Scientist: The target is a winged helix-turn-helix domain-containing protein from Actinomycetes: MEPEELTGAALLAACSALANPHRLRILGALADGRQYVSLLARQLGMSRPLLHMHLQKLQAAGLVTGSLELSEDGKAVKYFDAVPFALEITPQIVKSALPTLPDTATTAADPEKEASLCPPPTPECCSSSVSSS

The starting design is a 79-residue minibinder: SEEEIDALAYVLAEVLGDKEIEKDLKELIRANGDYDEFYKLLDKYYDLKDSGQEEAAKKYAEEIKIIVRRKIREWKRRQ

This is the structural model for those sequences.
Amino acid sequence: MEPEELTGAALLAACSALANPHRLRILGALADGRQYVSLLARQLGMSRPLLHMHLQKLQAAGLVTGSLELSEDGKAVKYFDAVPFALEITPQIVKSALPTLPDTATTAADPEKEASLCPPPTPECCSSSVSSS
Amino acid sequence: SEEEIDALAYVLAEVLGDKEIEKDLKELIRANGDYDEFYKLLDKYYDLKDSGQEEAAKKYAEEIKIIVRRKIREWKRRQ
């Protein structure tokens, strides 16, 4: 079952995947049809590891798909194809996605350091205004 | 380039299932400057993987792991 609304995680993943010139060129090369990996690397002037890293990032964001097909000599060949995605990004859509953004500071959070740096002073409390019983 | 070094180390660590080796791979690749052997190892792995030969690809990845660890050990000894 596919979620119908765009989550903050999905929005961030799609934007992160699109924010690279190599990945935009890969999507452009796939716009007119699927391509197998060796031809795509040659056409774009990318090394195989660099291409596979970018394809993995695009695939994880749901922007491309890979498939195995048999060649004329009976060997399987890996192809990639662009998903026909269309993204609408507006401040309103971003606002709706904020509650589901992933936590980016799971290893950097230190609430003990934060508490020790800025302890609240006690003289500012509102208890002085509660003298009426 | 630094981006290609990072990508090569990242992909090798992913293929070998060993994230701890990535840092050593970056330093090895940066120091040697010879990327061709690692590219050829990955090309063969992806030939197997992309042709649906999952078990052969897994076995080859174990062979790559042995080769990579030996290269790191030999590089560190020459330092």
């Amino acid at each position: 079952m596919e979620p119908e609304e765009l989550t903050g995680a999905a929005l961030l993943a799609a934007c992160s995947a699109l924010a690279n010139p190599h990945r935009l060129r890969i999507l452009g090369a796939l716009a007119d049809g699927r391509q197998y990996v060796s031809l795509l690397a040659r056409q774009l002037g990318m090394s195989r590891p660099l291409l596979h890293m970018h394809l993995q990032k695009l695939q994880a964001a749901g922007l491309v798909t890979g498939s195995l097909e048999l060649s004329e000599d009976g060997k399987a060949v890996k192809y990639f194809d662009a998903v026909p995605f269309a993204l609408e990004i507006t401040p309103q859509i971003v606002k709706s996605a904020l509650p589901t953004l992933p936590d980016t500071a799971t290893t950097a959070a230190d609430p003990e350091k934060e508490a020790s740096l800025c302890p609240p002073p006690t003289p500012e409390c509102c208890s002085s205004s509660v003298s009426s019983s | 380039s630094e981006e290609e070094i990072d990508a090569l180390a990242y992909v090798l660590a992913e293929v070998l299932g060993d994230k701890e080796i990535e840092k050593d791979l970056k330093e090895l690749i940066r120091a040697n400057g010879d990327y061709d052997e690692f590219y050829k190892l990955l090309d063969k792995y992806y030939d197997l993987k992309d042709s649906g030969q999952e078990e052969a690809a897994k076995k080859y990845a174990e062979e790559i792991k042995i080769i990579v660890r030996r290269k790191i050990r030999e590089w560190k000894r020459r330092q």

Where do they meet?

Colleague: The site centers on the target's helical residues Arg48, Pro49, Leu50, His52 and Met53, with Ser47 in a loop and Lys78 on a strand. The binder faces them with helices 1 and 3. Every structure here is computed, as is every verdict on whether binding rises, falls or holds. Each mutant is compared with the template, the best design so far.

Scientist: Lys19, in binder helix 2, has no lasting contact with the target. Is binding impaired by K19P?

Colleague: No, it's predicted to be preserved, and the template stays. The mutant's placement on the target is uncertain, so its contacts can't be read.

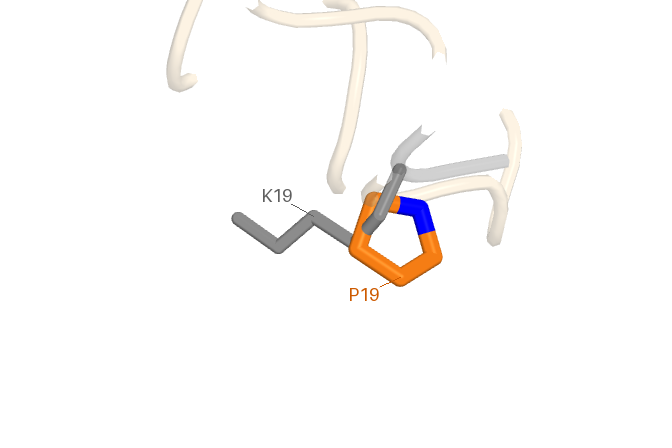
K19P, with no target residue near enough to draw; close-ups show the old side chain in gray, the new in orange and target residues in blue. Only one of the repeated predictions is pictured each time, with dashes for its possible hydrogen bonds; the description keeps to bonds found in a majority of the models.

Scientist: Asp43, in helix 3, forms a salt bridge with target Arg48. Quick sanity check on D43W: gain, loss, or wash?

Colleague: A predicted loss, with no reliable bound arrangement. Tryptophan is bulky and neutral, so giving up the charge pair is a likely cause.

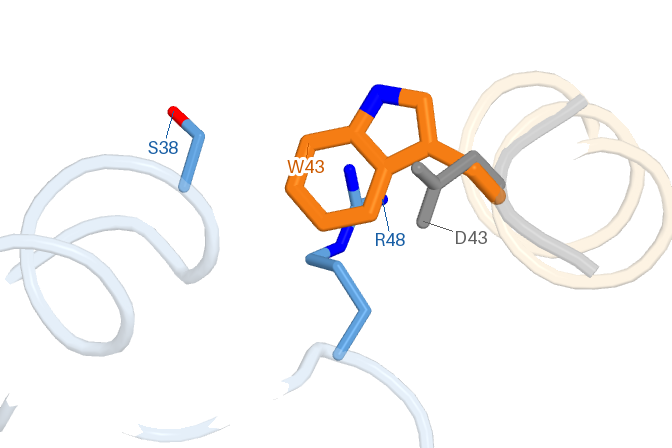
D43W with target Ser38 and Arg48.

Scientist: Tyr46, also in helix 3, lies against target His52. Would Y46G make the binder better?

Colleague: Probably not; it looks worse, and its position on the target is unresolved. Glycine removes the ring and tends to loosen helices, and either could matter.

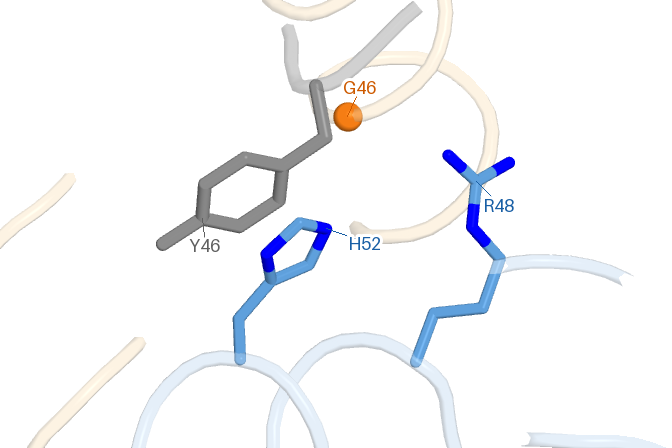
Y46G with target Arg48 and His52.

Scientist: Asp43 and Asp47 pair with target Arg48, Asp50 touches target Lys78 and hydrogen-bonds to it backbone to backbone, and Ser51 grazes target Ala76. Is binding impaired by D43W/D47E/D50G/S51L?

Colleague: Yes, it's predicted to be, and no dependable complex emerges. D43W is unfavorable alone and may suffice to explain this, so we learn little about the others.

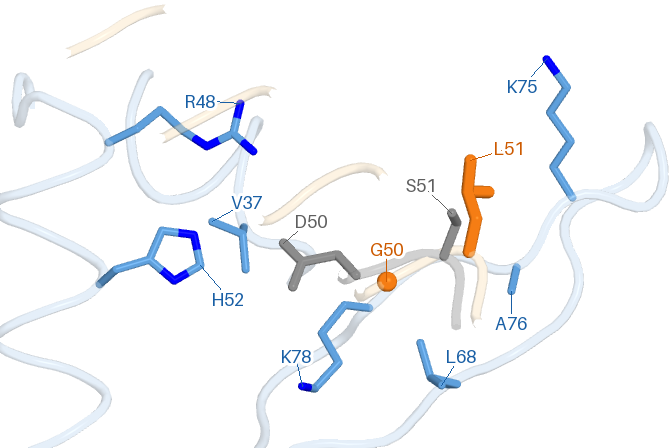
D50G and S51L with target residues including Arg48, Ala76 and Lys78.

Scientist: Glu4, in helix 1, has no consistent target contact. Is E4H a gain, a loss, or a wash?

Colleague: A computed wash, so it isn't kept. Histidine only brushes target Leu50, apparently too lightly to matter.

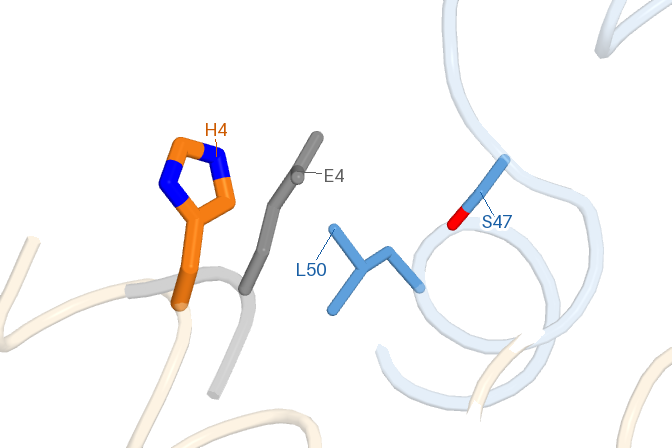
E4H with target Ser47 and Leu50.

Scientist: Back to Asp50, beside target Lys78. Would D50Y improve the binder?

Colleague: Probably not; it looks worse, with no trustworthy placement. Target Arg48 and Lys78 make this neighborhood positive, which plausibly suits an acid better than a large neutral ring.

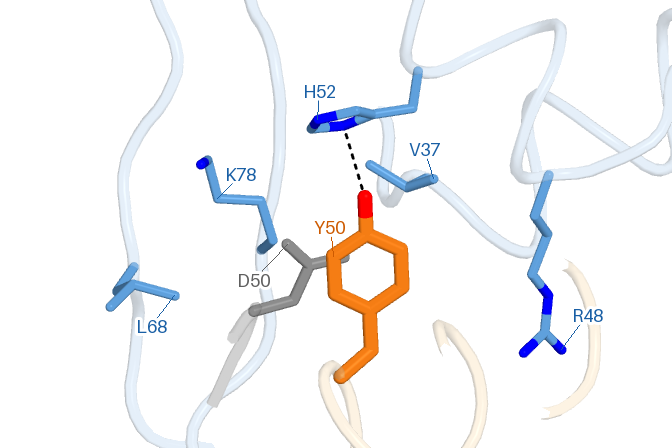
D50Y with target Val37, Arg48, His52 and Lys78.

Scientist: Leu8, in helix 1, rests on target Pro49. Does L8V impair binding?

Colleague: Not at all; predicted binding is greatly enhanced, and this becomes the template. Valine still meets Pro49, while binder Glu4 now hydrogen-bonds to target Ser47 and touches target Leu50. The shorter side chain may let helix 1 settle closer.

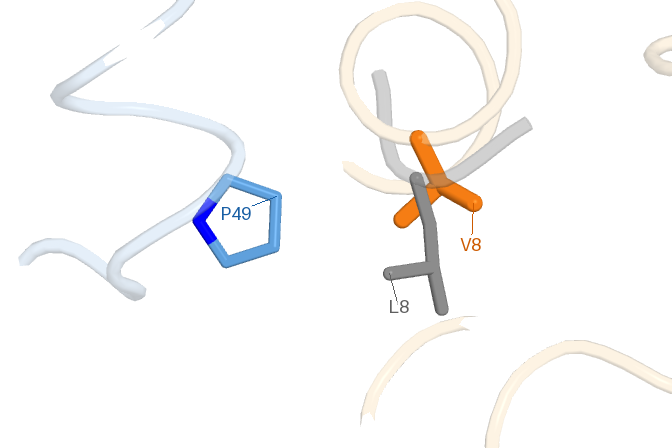
L8V with target Pro49.

Scientist: Besides those contacts of Glu4 and Val8, Ala7 now sits against target Pro49, Leu50 and Met53, and Tyr10 against target Met53 and Lys57. E4F/A7P/V8I/Y10W: gain, loss, or wash?

Colleague: A large predicted loss, with no credible docked structure. Proline could distort helix 1, and phenylalanine can't make the side-chain hydrogen bond to Ser47, but the mutations can't be blamed separately.

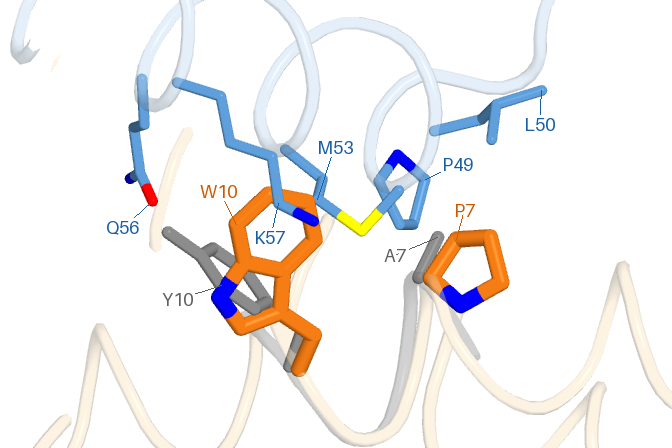
Y10W and A7P with target Pro49, Leu50, Met53, Gln56 and Lys57.

Scientist: Tyr10 lies on target Met53 and Lys57, and Leu42 on target Pro49. Asp47 and Asp50 pair with target Arg48, and Asp50 also hydrogen-bonds to target His52 and touches Lys78. Would Y10W/L42M/D47K/D50A make the binder better?

Colleague: Probably not; it looks much worse, and its placement is unreliable. Removing both acids and putting a lysine near Arg48 is a plausible cause, though nothing isolates it.

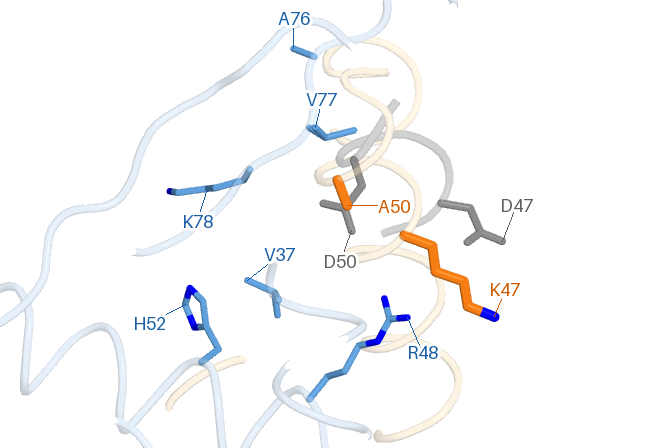
D50A and D47K with target residues including Arg48, His52 and Lys78.

Scientist: Tyr46 touches target His52 and has a backbone-mediated hydrogen bond with target Arg48, while Asp50 engages Arg48, His52 and Lys78. Is binding impaired by Y46F/D50E?

Colleague: No, it's predicted to be enhanced, and both mutations enter the template. Phe46 lies against Arg48 and His52. Glu50 keeps the Arg48 salt bridge, reaches target Val37 and bonds backbone to backbone with Lys78. Binder Asp43 adds a backbone-mediated hydrogen bond with Arg48. Keeping the ring while lengthening the acid may improve the fit, but the credit can't be divided.

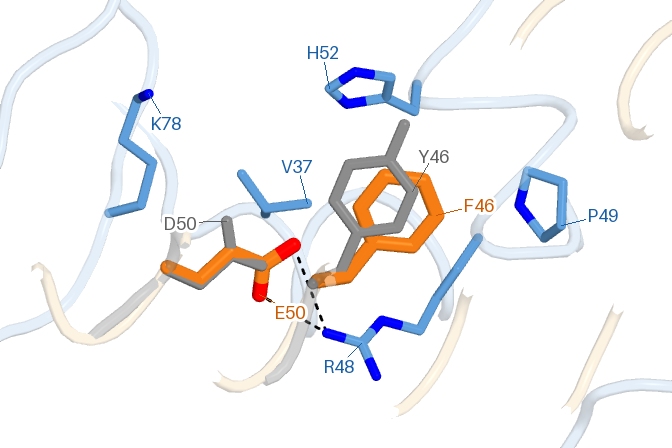
D50E and Y46F with target Val37, Arg48, Pro49, His52 and Lys78.

Scientist: Ala7 faces target Pro49, Leu50 and Met53, and Glu50 has the contacts you just described. Glu14 skims target Gln56, and Gly52, in a loop, skims target Leu68. Quick check on A7F/E14I/E50K/G52K: gain, loss, or wash?

Colleague: A heavy predicted loss, without a well-defined complex. Phenylalanine may crowd alanine's spot, and the new lysines could be repelled by target Arg48 and Lys78. Either is only an inference.

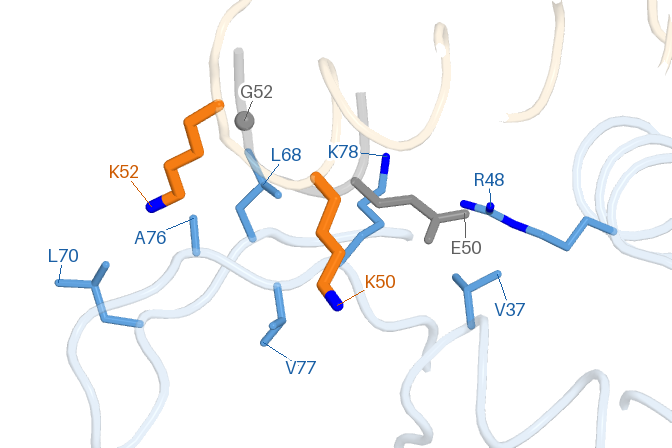
E50K and G52K with target residues including Arg48, Leu68 and Lys78.

Scientist: Tyr10 still contacts target Met53 and Lys57. Would Y10W alone make the binder better?

Colleague: Probably, yes; it's predicted to bind better and becomes the template. Tryptophan keeps those contacts and adds target Gln56, while binder Glu3 comes against target His22 and Leu50. The broader ring likely covers more of the target helix. That suggests the earlier mutants containing Y10W suffered from their other mutations, although the template has changed since.

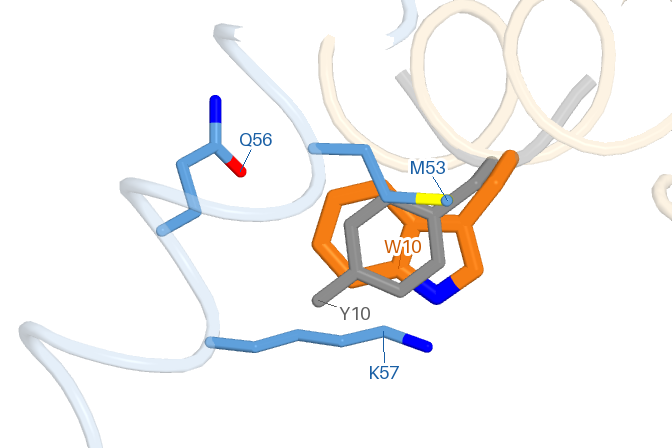
Y10W with target Met53, Gln56 and Lys57.

Scientist: Ala7 nestles among target Pro49, Leu50 and Met53, and Phe46 covers target Arg48, Pro49 and His52. Is binding impaired by A7L/F46M?

Colleague: Yes, severely in the prediction, and the binder shifts. Leu7 meets target Met53 and His54, and Met46 meets target His52 and Gln56, so both leave Pro49. Binder Tyr39 gains hydrogen bonds to target Ser47 and the Leu50 backbone, but binder Glu3 loses target His22 and Leu50. Extra bulk at 7, the missing ring at 46, or both may displace the helices.

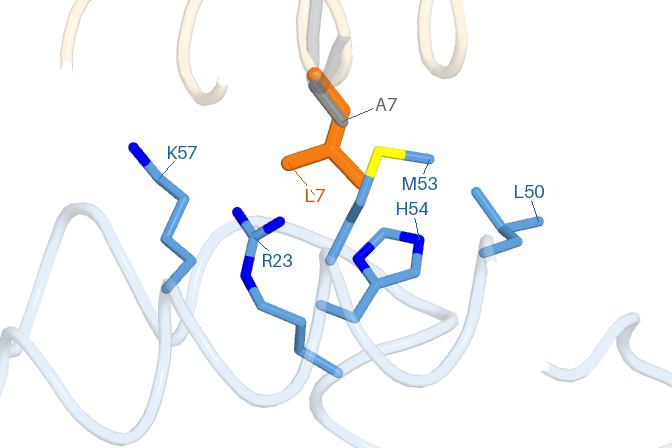
A7L with target residues including Leu50, Met53 and His54.

Scientist: Leu42, in helix 3, leans on target Pro49. Is L42Y a gain, a loss, or a wash?

Colleague: A large computed loss. Tyrosine keeps Pro49 and even touches and hydrogen-bonds to target His52. However, binder Glu3 no longer lies against target His22 and Leu50, and binder Tyr39 leaves target Ser47. The ring may be too big, gaining a local bond at the expense of the wider fit.

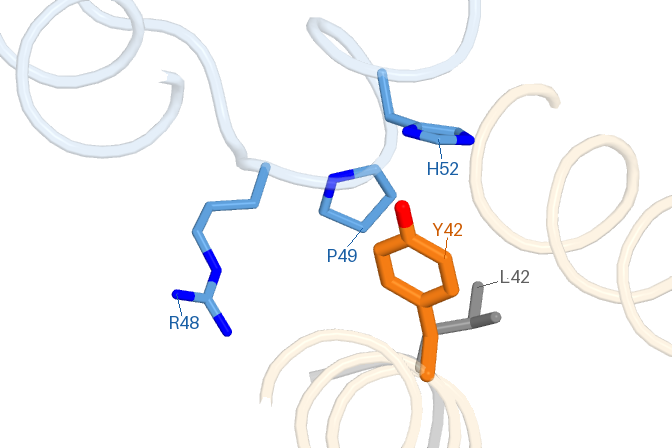
L42Y with target Arg48, Pro49 and His52.

Scientist: Glu4 hydrogen-bonds to target Ser47, Lys49 grazes target Leu68, and Lys23 and Asp24, in helix 2, have no regular target contacts. Would E4D/K23R/D24Y/K49E improve the binder?

Colleague: Probably, yes; predicted binding improves, and all four join the template. Asp4 keeps the Ser47 bond, Arg23 and Tyr24 stay clear of the target, and binder Tyr39 loses its Ser47 contact. Glu49 now lies against target Lys78 and forms a salt bridge with it. That charge reversal is the most visible explanation, but it isn't tested alone.

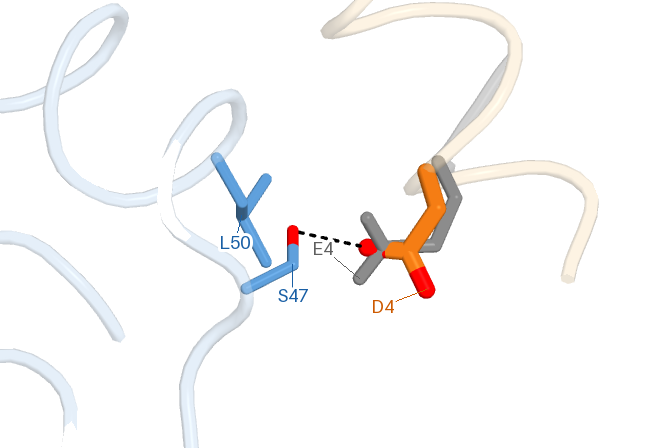
E4D with target Ser47 and Leu50.

Scientist: Ser51, at the end of helix 3, lightly touches target Leu68 and Ala76. Does S51H impair binding?

Colleague: No, it's expected to be preserved, and the template is unchanged. Histidine skims the same residues plus target Val77, probably too loosely to contribute.

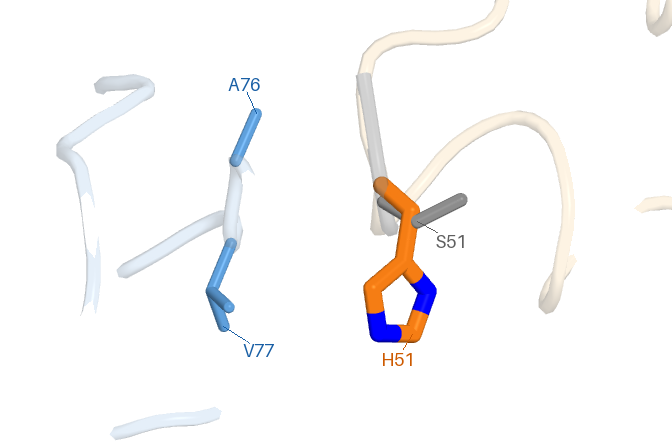
S51H with target Ala76 and Val77.

Scientist: Lys19 remains away from the target. K19P on this template: gain, loss, or wash?

Colleague: A predicted wash again, and it isn't adopted. Proline makes no lasting contact either, consistent with a position outside the interface. Binder Glu3 stops lying against target His22, at no evident cost.

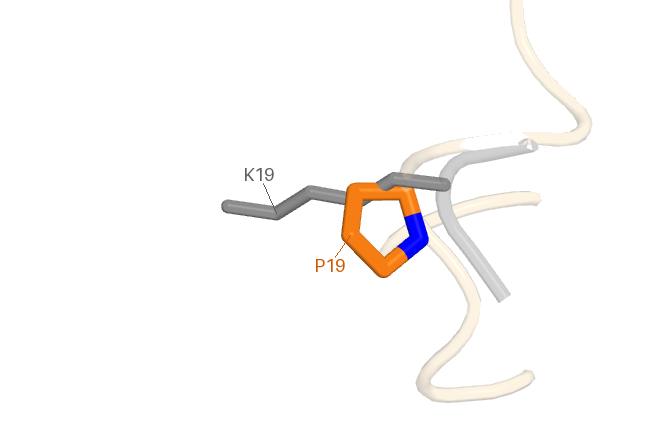
K19P, with no target residue close enough to draw.

Scientist: Asp4 bonds to target Ser47, while Val8, Tyr39 and Leu42 all contact target Pro49. Would D4N/V8A/Y39W/L42Q make the binder better?

Colleague: Probably not; it looks far worse. Asn4 keeps the hydrogen bond and Ala8 still meets Pro49, but Trp39 and Gln42 only graze it. A looser, more polar enclosure of the proline is the likely problem, though no single mutation can be blamed.

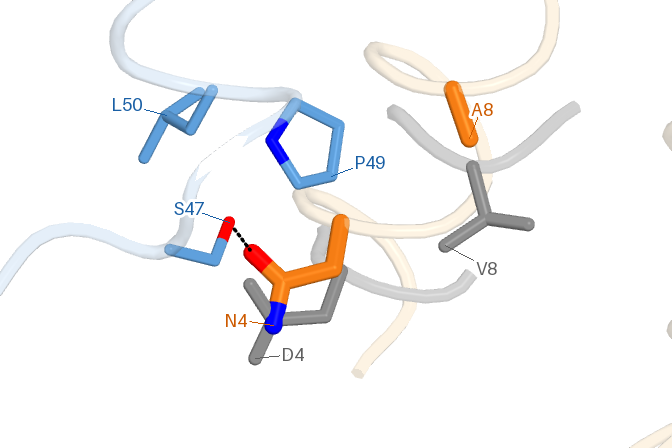
D4N and V8A with target Ser47, Pro49 and Leu50.

Scientist: Glu50 pairs with target Arg48, touches target Val37 and His52, and hydrogen-bonds to His52 and the Lys78 backbone. Is binding impaired by E50A?

Colleague: Yes, predicted binding falls sharply. Alanine retains only the backbone bond to Lys78. Binder Asp43 also loses its backbone-mediated bond with Arg48, and binder Glu49 its salt bridge with Lys78. The glutamate side chain seems to hold its neighbors in place as well as making its own contacts.

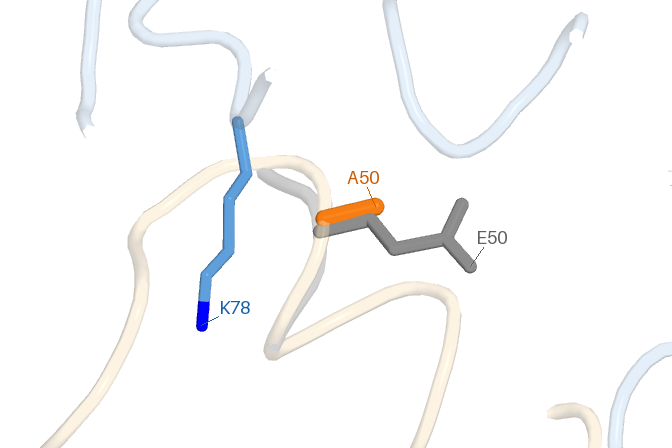
E50A with target Lys78.

Scientist: Which design comes out best overall?

Colleague: The one carrying E4D/L8V/Y10W/K23R/D24Y/Y46F/K49E/D50E. It is predicted to bind far better than the starting design, with a confidently modelled interface: SEEDIDAVAWVLAEVLGDKEIERYLKELIRANGDYDEFYKLLDKYFDLEESGQEEAAKKYAEEIKIIVRRKIREWKRRQ

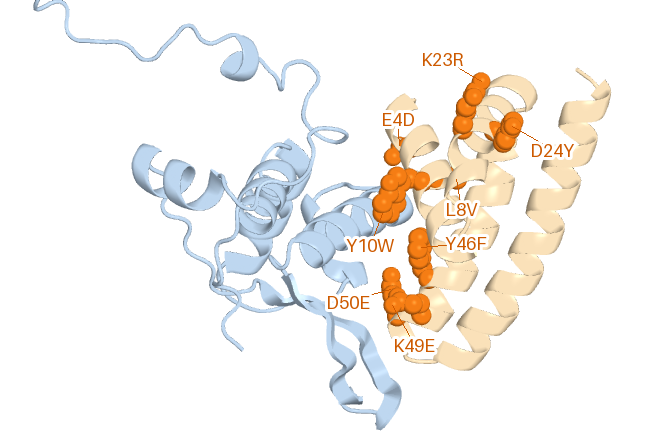
The whole final complex, with the target in pale blue, the binder in pale orange and side chains that differ from the start as orange spheres.

Scientist: So what does this target want from a binder?

Colleague: The predictions favor a snug, mostly nonpolar fit around target Pro49 and Met53, made by binder Ala7, Val8, Val11, Tyr39 and Leu42. Valine beats leucine at 8, and leucine beats tyrosine at 42. Small alanine at 7 also looks suitable, though its replacements come only in combinations. Rings are favored at the flanks, with Trp10 across target Met53, Gln56 and Lys57, and Phe46 against target Arg48, Pro49 and His52.

They also favor acids along helix 3, with Asp43, Asp47 and Glu50 around target Arg48, and Glu49 beside target Lys78. The evidence from single mutations is clearest at 43 and 50. On helix 1, Glu3 and Asp4 supply hydrogen bonds to target His22 and Ser47, respectively. Binder positions 19 and 51 seem indifferent to the changes tried.

What the predictions disfavor is extra bulk beside target Pro49, stripping the ring from binder position 46, and replacing the acids facing target Arg48 with neutral or, probably, positive side chains.